Scientist: The target is a DNA-binding GntR family transcriptional regulator from Actinomadura: MTRRTAWGTYVHITRVLRHRLTDGTYAPGARLPSEAALCAEFGVVRTTVRRALSALQAEGLITVRAGVGRFVADPDTQPRTSTEHIAANLRHQIETGRFHAGDALPSEKQLARRHGVSRSTARAALVALEAAGLVTCVHGKGRYVGQDVPI

The starting binder is: GPLSDAEKRAHTLAMLRRVIEAAAAESDDEEERAELLETAREVDEIDDEELFEALSISAVRLEILEAVERTLPEDVADQVIDYVFDFVARNQ

The two are predicted to dock like this:
């Protein structure tokens, strides 16, 4: 019944873990099983598990404490609004190095289109990142990763 | 002009193929990489349930929509983006 392709397995693992993270199977704030334990449970290689965990972290459902492990995100910090989902996704990309210091972030128009929201909702997410110190707004040029302004 | 639903779906699947190929490139496991590449080659064979499940992962959907914006003319990209959101809504 379930396809044994690596892609189908990644999609399946992501769905299973999302349910555990949201329905209380993993208690809020609890440490997730190790990558090795998850590999053993699902019968997959580490890259498949990491792909699923990265997707869930981008959804704001997992937080990482460097050198300690992965944890269920606090219910109070899990994104609930479109603005919060967009901000969580962009924060994840910044924290994982998909965007480097000094890089331009996607424009409000691009974010609105990609997330299916109004431009004002997309702007609110960028403003939230700016308020958190992750992003700098340069009038007439857009928003950039970090606090240094490109010349 | 306006694209048919079949054309919009074809563009969506082409971008999903790119996402799966990127996953293969990131894998350091030979067997996983080969399976991902096979799935990418056969992406046109996935059904609506499989497409819906993939698009339900926000990282996958966003990568597809970013690729649509980057590679297609704006008017075509807008139609494909609308199709993706309509598709997800219909299959809830």
């Amino acid at each position: 019944m379930t396809r044994r392709t690596a892609w189908g397995t990644y999609v399946h693992i992501t769905r299973v873990l999302r349910h555990r993270l949201t329905d209380g199977t993993y208690a809020p704030g609890a440490r997730l099983p190790s990558e090795a334990a998850l590999c053993a449970e699902f019968g997959v290689v580490r890259t498949t598990v990491r792909r699923a965990l990265s997707a869930l972290q981008a959804e704001g459902l997992i937080t990482v404490r460097a050198g300690v492990g992965r944890f269920v995100a606090d219910p109070d910090t899990q994104p609930r609004t479109s603005t919060e989902h967009i901000a969580a996704n962009l924060r994840h990309q910044i924290e994982t190095g998909r965007f480097h210091a000094g890089d331009a972030l996607p424009s409000e128009k691009q974010l609105a289109r990609r997330h299916g929201v109004s431009r004002s909702t997309a702007r609110a997410a960028l403003v939230a990142l700016e308020a958190a110190g992750l992003v700098t707004c340069v009038h007439g040029k857009g928003r950039y990763v970090g606090q240094d302004v490109p010349i | 002009g306006p694209l048919s639903d079949a054309e919009k779906r074809a563009h969506t699947l082409a971008m999903l193929r790119r996402v799966i190929e990127a996953a293969a490139a990131e894998s350091d496991d030979e067997e996983e990489r080969a399976e991902l590449l096979e799935t990418a080659r056969e992406v046109d064979e996935i059904d609506d349930e499989e497409l819906f499940e993939a698009l339900s992962i926000s990282a996958v959907r966003l990568e597809i929509l970013e690729a649509v914006e980057r590679t297609l003319p704006e008017d075509v990209a807008d139609q494909v983006i609308d199709y993706v959101f309509d598709f997800v809504a219909r299959n809830q």

Colleague: Every structure and every effect on binding here is computed rather than measured.

Scientist: Is S58T+A59G+F85E predicted to make the association less stable?

Colleague: Yes, much less, with no reliable pose. Binder Phe85 rests against target His115 and Gly116, and glutamate trades that ring for a charge. Glycine at 59 may also loosen the binder's fourth helix.

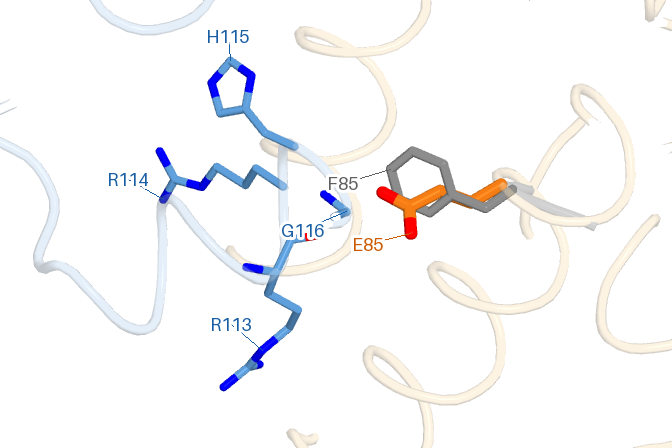
F85E on the parent pose near target Arg113 to Gly116, with the old side chain gray, the new one orange and target residues blue. Only one of the repeated predictions is pictured each time, with dashes for its possible hydrogen bonds; some don't hold up in repeat predictions, and the text doesn't count them.

Scientist: Which way does I57R+A59S+L62V shift predicted affinity?

Colleague: Sharply downward, and the binder cannot be placed with confidence. Its Ile57 lies against target Tyr10, Val11 and Thr14, a largely nonpolar patch that probably suits arginine poorly. Valine also shortens binder Leu62, which reaches target Arg114 and His115.

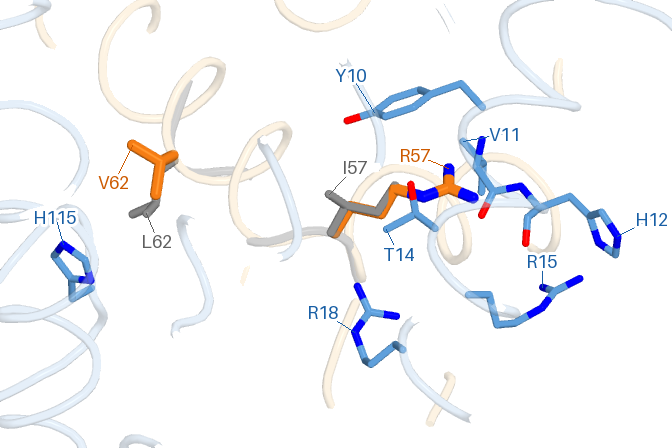
I57R and L62V on the parent pose, with target Tyr10, Val11, Thr14 and His115.

Scientist: Does E35L+E53V+E69H damage the interface?

Colleague: Yes, binding is expected to suffer badly, and no convincing complex emerges. Leucine cannot make binder Glu35's hydrogen bond to the backbone of target Ala6. Histidine, mostly neutral, is a poor replacement for binder Glu69's salt bridges to target Arg113 and Arg114.

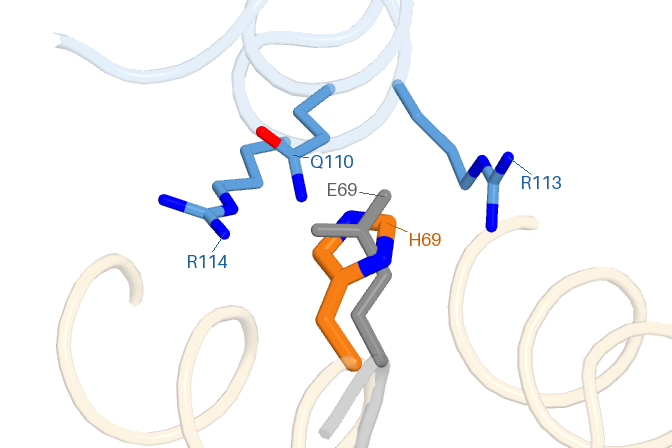
E69H on the parent pose beside target Gln110, Arg113 and Arg114.

Scientist: How does E32Q+E66L+I81T affect the computed favourability of binding?

Colleague: It plunges, leaving the pose uncertain. Binder Glu32 hydrogen-bonds to target Thr47 and Thr48 and pairs with Arg51. Glutamine could keep the hydrogen bonds but not the charge pairing. Threonine at 81 also offers target Arg113 less nonpolar surface.

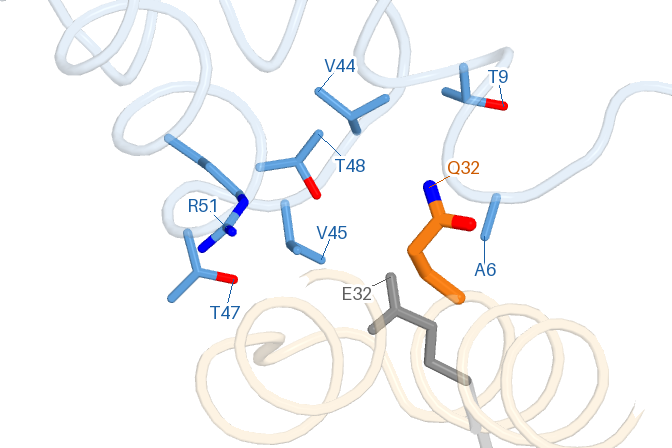
E32Q near target Val45, Thr47, Thr48 and Arg51.

Scientist: Describe the change in predicted affinity from E50D+A54E+E74D.

Colleague: It falls steeply, with no dependable placement. Binder Ala54 just grazes target Trp7 and Val11, so glutamate may bring unwelcome bulk and charge there. Aspartate may also be too short for binder Glu74's salt bridge to target Lys109.

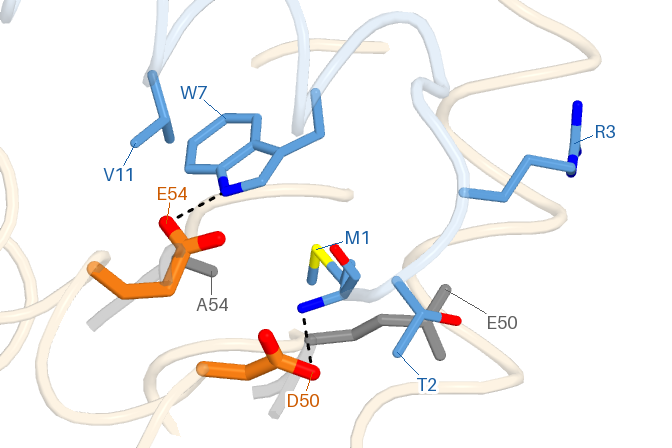
A54E and E50D near target Met1, Arg3, Trp7 and Val11.

Scientist: Does S27D+E35A+L62V destabilize the modelled association?

Colleague: Yes, greatly, and the docking becomes unreliable. Alanine cannot hydrogen-bond to target Ala6 as binder Glu35 does, and valine again shortens binder Leu62. Both positions have changed in other poor mutants, but never alone.

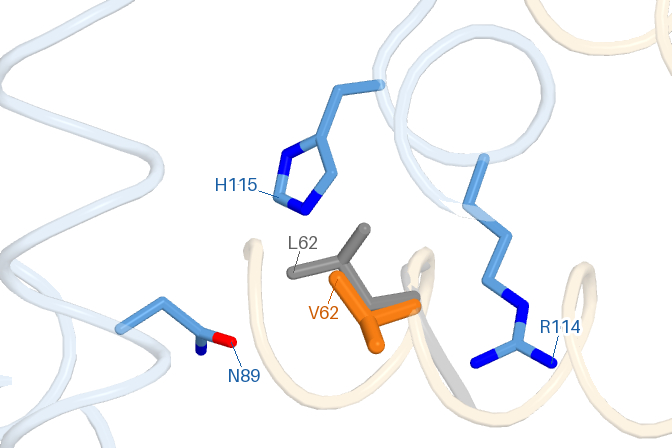
L62V on the parent pose near target Asn89, Arg114 and His115.

Scientist: Predict the direction in which S56F+L65Y+E69D shifts affinity.

Colleague: Downward; it likely drops a long way. Binder Phe56 gains a contact with target Arg18, but Tyr65 and Asp69 only brush target Arg114, and the salt bridges from 69 vanish. Binder Leu16 also loses target Trp7, and binder Glu66 loses Arg114. Keeping the negative charge at 69 apparently isn't enough without the reach.

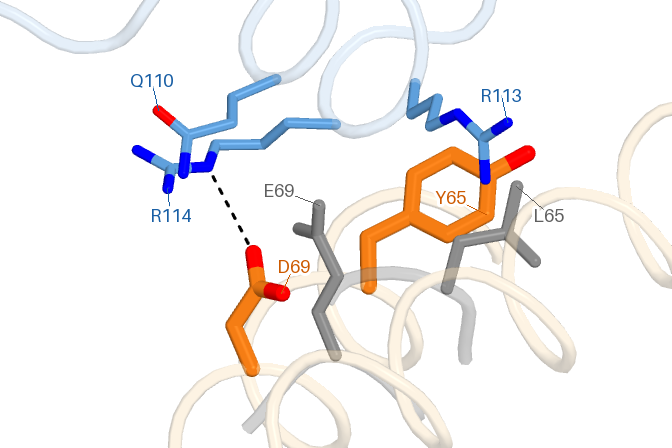
E69D and L65Y beside target Gln110, Arg113 and Arg114.

Scientist: Can you tell me whether E35Q+L62Y+E69Y harms the interface?

Colleague: Binding likely suffers severely. Binder Gln35 keeps the hydrogen bond to target Ala6, but Tyr62 finds no steady partner, and Tyr69 lies against target Pro106 and Gln110 without salt bridges. Binder Phe85 also loses target Gly116. The damage seems concentrated around the target's Arg113 to Gly116 stretch.

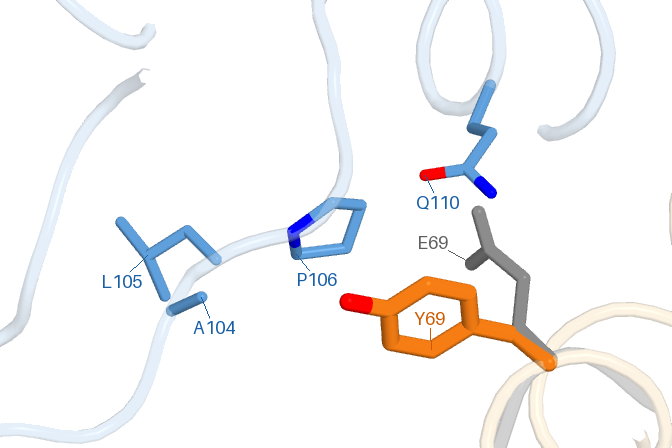
E69Y near target Pro106 and Gln110, with the parent binder laid onto the mutant's pose.

Scientist: What does I20Y+E53W+E74Y do to the predicted thermodynamics of binding?

Colleague: They become far less favourable, and no trustworthy pose remains. Tyrosine may crowd target Trp7 where binder Ile20 fits, and tryptophan at 53 may crowd target Val11 and Arg15. Tyr74 cannot form the salt bridge to target Lys109.

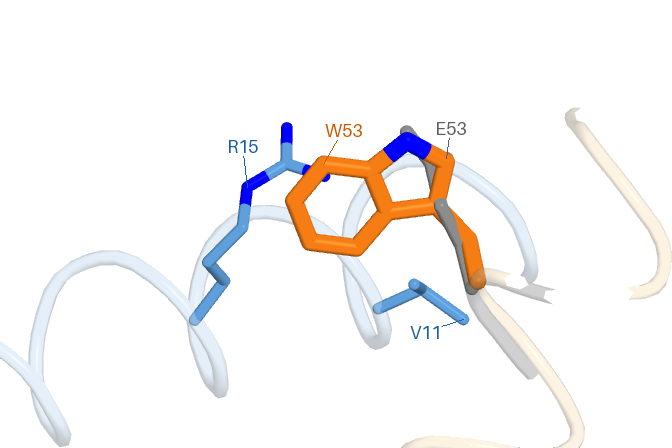
E53W on the parent pose beside target Val11 and Arg15.

Scientist: How does predicted affinity change with E50R+I57A+S58A?

Colleague: It falls heavily, with the binder's position unresolved. Binder Glu50 and Ser58 contribute little contact, so the likeliest cause is alanine at 57, too small to cover target Tyr10, Val11 and Thr14.

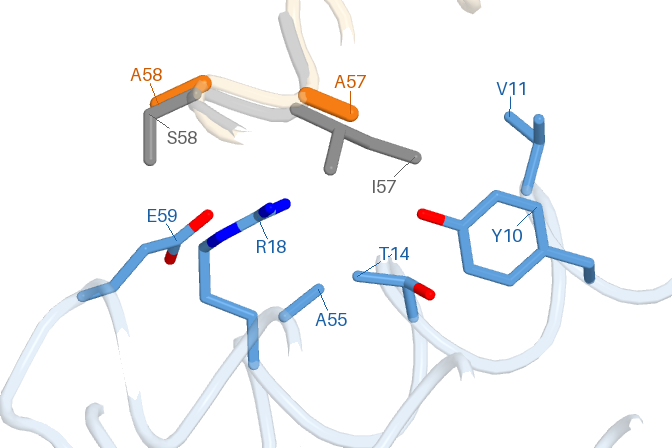
I57A and S58A on the parent pose near target Tyr10, Val11, Thr14 and Glu59.

Scientist: Is the complex expected to be less stable with L36N+I57K+F85I?

Colleague: Yes, far less, and it has no settled geometry. Binder Leu36, against target Ala6 and Trp7, turns polar, while Ile57 becomes charged. Both probably weaken the nonpolar cover over the target's first helix. Position 85 loses its ring as well.

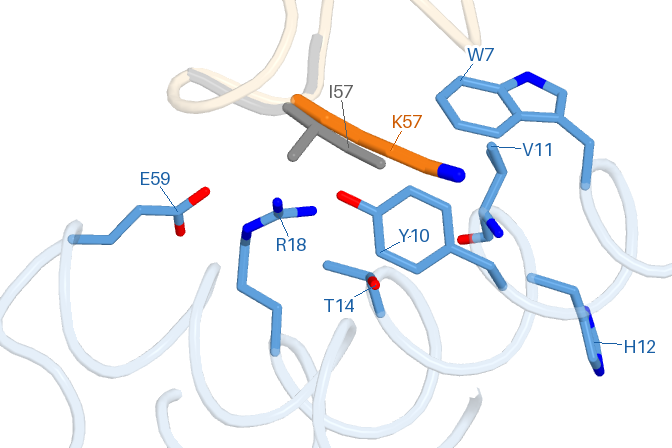
I57K on the parent pose near target Trp7, Tyr10, Val11 and Thr14.

Scientist: Where does E50A+L65I+E69R move the expected affinity?

Colleague: Plainly downward. The pose shifts, and binder positions 62, 65 and 66 all leave target Arg114, with Ile65 moving to target Ala131. Binder Arg69 pairs with target Glu130 but sits near the like-charged Arg143. Reversing the charge at 69 plausibly drives this rearrangement.

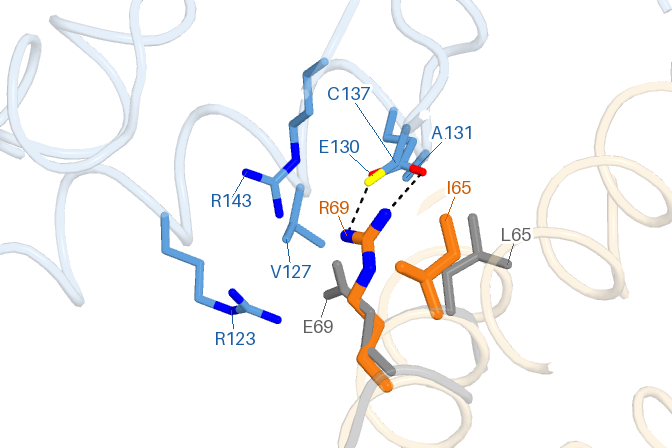
E69R and L65I near target Glu130, Ala131 and Arg143, with the parent binder laid onto the mutant's pose.

Scientist: Would E32I+L65Q+E69D hurt the modelled interface?

Colleague: Yes, badly; no credible arrangement appears. Isoleucine cannot reproduce binder Glu32's polar bonds to target Thr47, Thr48 and Arg51. Beside target Arg114, binder position 65 turns polar and 69 shortens, so both regions may weaken together.

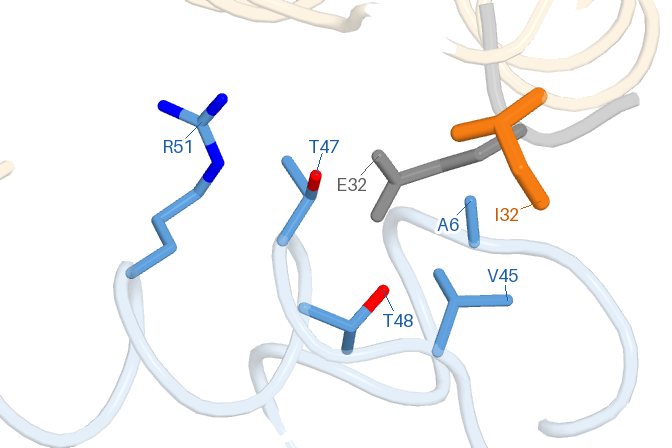
E32I near target Val45, Thr47, Thr48 and Arg51.

Scientist: How is computed binding favourability affected by S27N+E66Q+F85W?

Colleague: It goes far down, without a well-defined pose. Tryptophan may be too bulky for binder Phe85's place against target His115 and Gly116. The other substitutions look mild, and the contacts don't settle the cause.

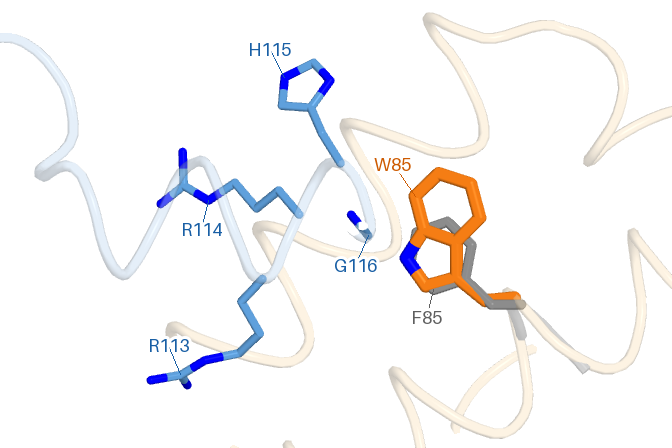
F85W on the parent pose beside target Arg113 to Gly116.

Scientist: Describe what A23H+E66M+F85H does to predicted affinity.

Colleague: It rises, and this mutant becomes the parent sequence. Binder His23 keeps alanine's packing and backbone hydrogen bond with target Arg51, and also reaches Trp7 and Tyr10. Binder Met66 stays against target Arg114, and binder Glu26 gains a salt bridge to Arg51. Binder His85 still rests on target His115 and Gly116, but adds hydrogen bonds to the backbone of Arg113, Arg114 and Gly116. A compact ring that can donate hydrogen bonds seems to suit that exposed backbone, though the three substitutions share the credit.

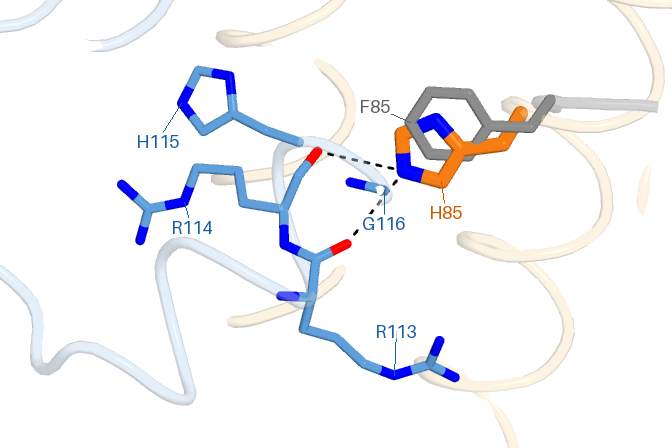
F85H beside target Arg113, Arg114, His115 and Gly116.

Scientist: Does S56R+A59V+E69R lower the predicted stability of the association?

Colleague: Yes, drastically, and the pose is in doubt. Arginine at 69 replaces a salt bridge to target Arg114 with a like charge, and arginine at 56 would sit near target Arg18. Repulsion is a plausible explanation.

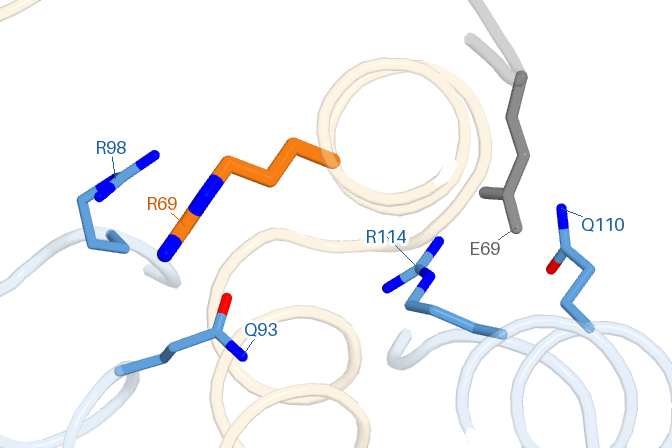
E69R on the parent pose near target Arg98, Gln110 and Arg114.

Scientist: Predict which way E53S+A59V+L65I shifts affinity.

Colleague: Upward; affinity likely rises, and this is the new parent sequence. Binder Val59 touches target Ala55 as alanine does, and binder Ile65 keeps leucine's contact with target Arg114. Salt bridges from binder 53 to target Arg15 and binder Glu26 to target Arg51 actually disappear, so the contacts don't explain the gain. A59V and L65I each appear in a poorer mutant with E69R, which adds to the suspicion against that charge reversal.

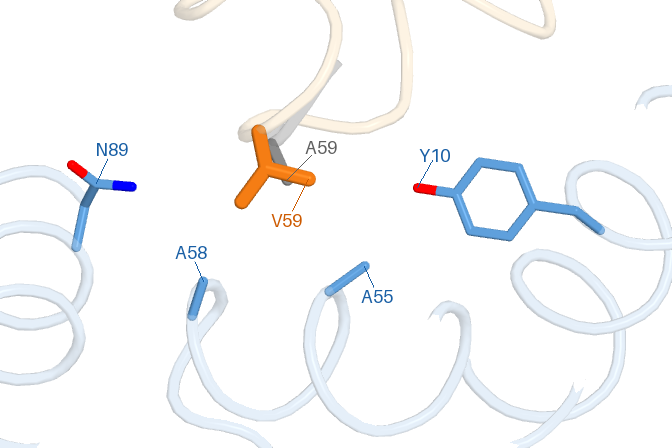
A59V near target Tyr10, Ala55, Ala58 and Asn89.

Scientist: Could you tell me whether S27H+V60P+E69D damages the interface?

Colleague: Yes, predicted binding suffers greatly, with no secure placement. Binder Val60 sits against target Trp7 and Tyr10, and proline may distort its helix. Aspartate again shortens the binder's reach toward target Arg114.

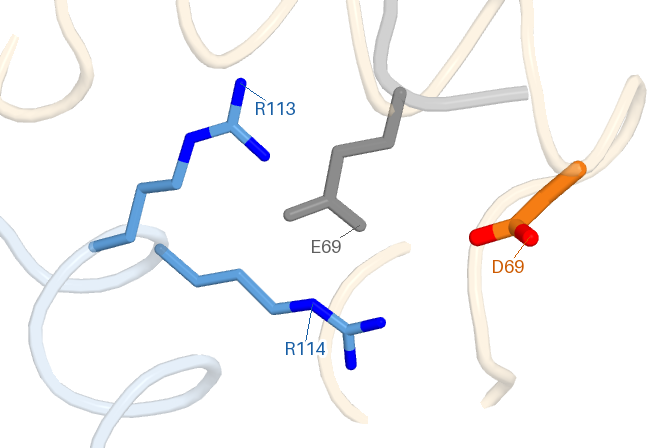
E69D on the parent pose beside target Arg113 and Arg114.

Scientist: Which design comes out best overall?

Colleague: The one combining A23H+E66M+F85H with E53S+A59V+L65I. It is predicted to bind far better than the start, with a confidently modelled interface: GPLSDAEKRAHTLAMLRRVIEAHAAESDDEEERAELLETAREVDEIDDEELFSALSISVVRLEIIMAVERTLPEDVADQVIDYVHDFVARNQ

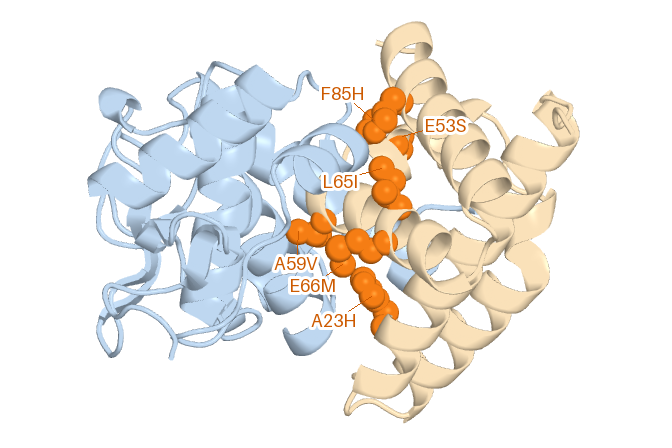
The final complex, with the target pale blue, the binder pale orange and side chains that differ from the start as orange spheres.

Scientist: What does this target want from a binder?

Colleague: The predictions favor a hold on two regions. At the first, target Trp7, Tyr10 and Val11 take nonpolar cover from binder Leu16, Val19, Ile20, Leu36, Ile57 and Val60, helped by Thr39 and His23. Alongside, binder Glu32 pairs with target Arg51, and Glu35 hydrogen-bonds to the backbone of target Ala6.

At the second, target Arg113 to Gly116, they favor packing from binder Leu62, Ile65, Met66 and Ile81, with His85 bonding to the backbone. Binder Glu63, Glu69 and Asp78 supply negative charges for target Arg98, Arg114 and Arg113, respectively.

They disfavor charge or a tiny side chain at binder 57, loss of the acid at 32, tryptophan, isoleucine or glutamate at 85, and every replacement tried for Leu62 or Glu69, even aspartate at 69. Since the substitutions always come in threes, each of these preferences is an inference.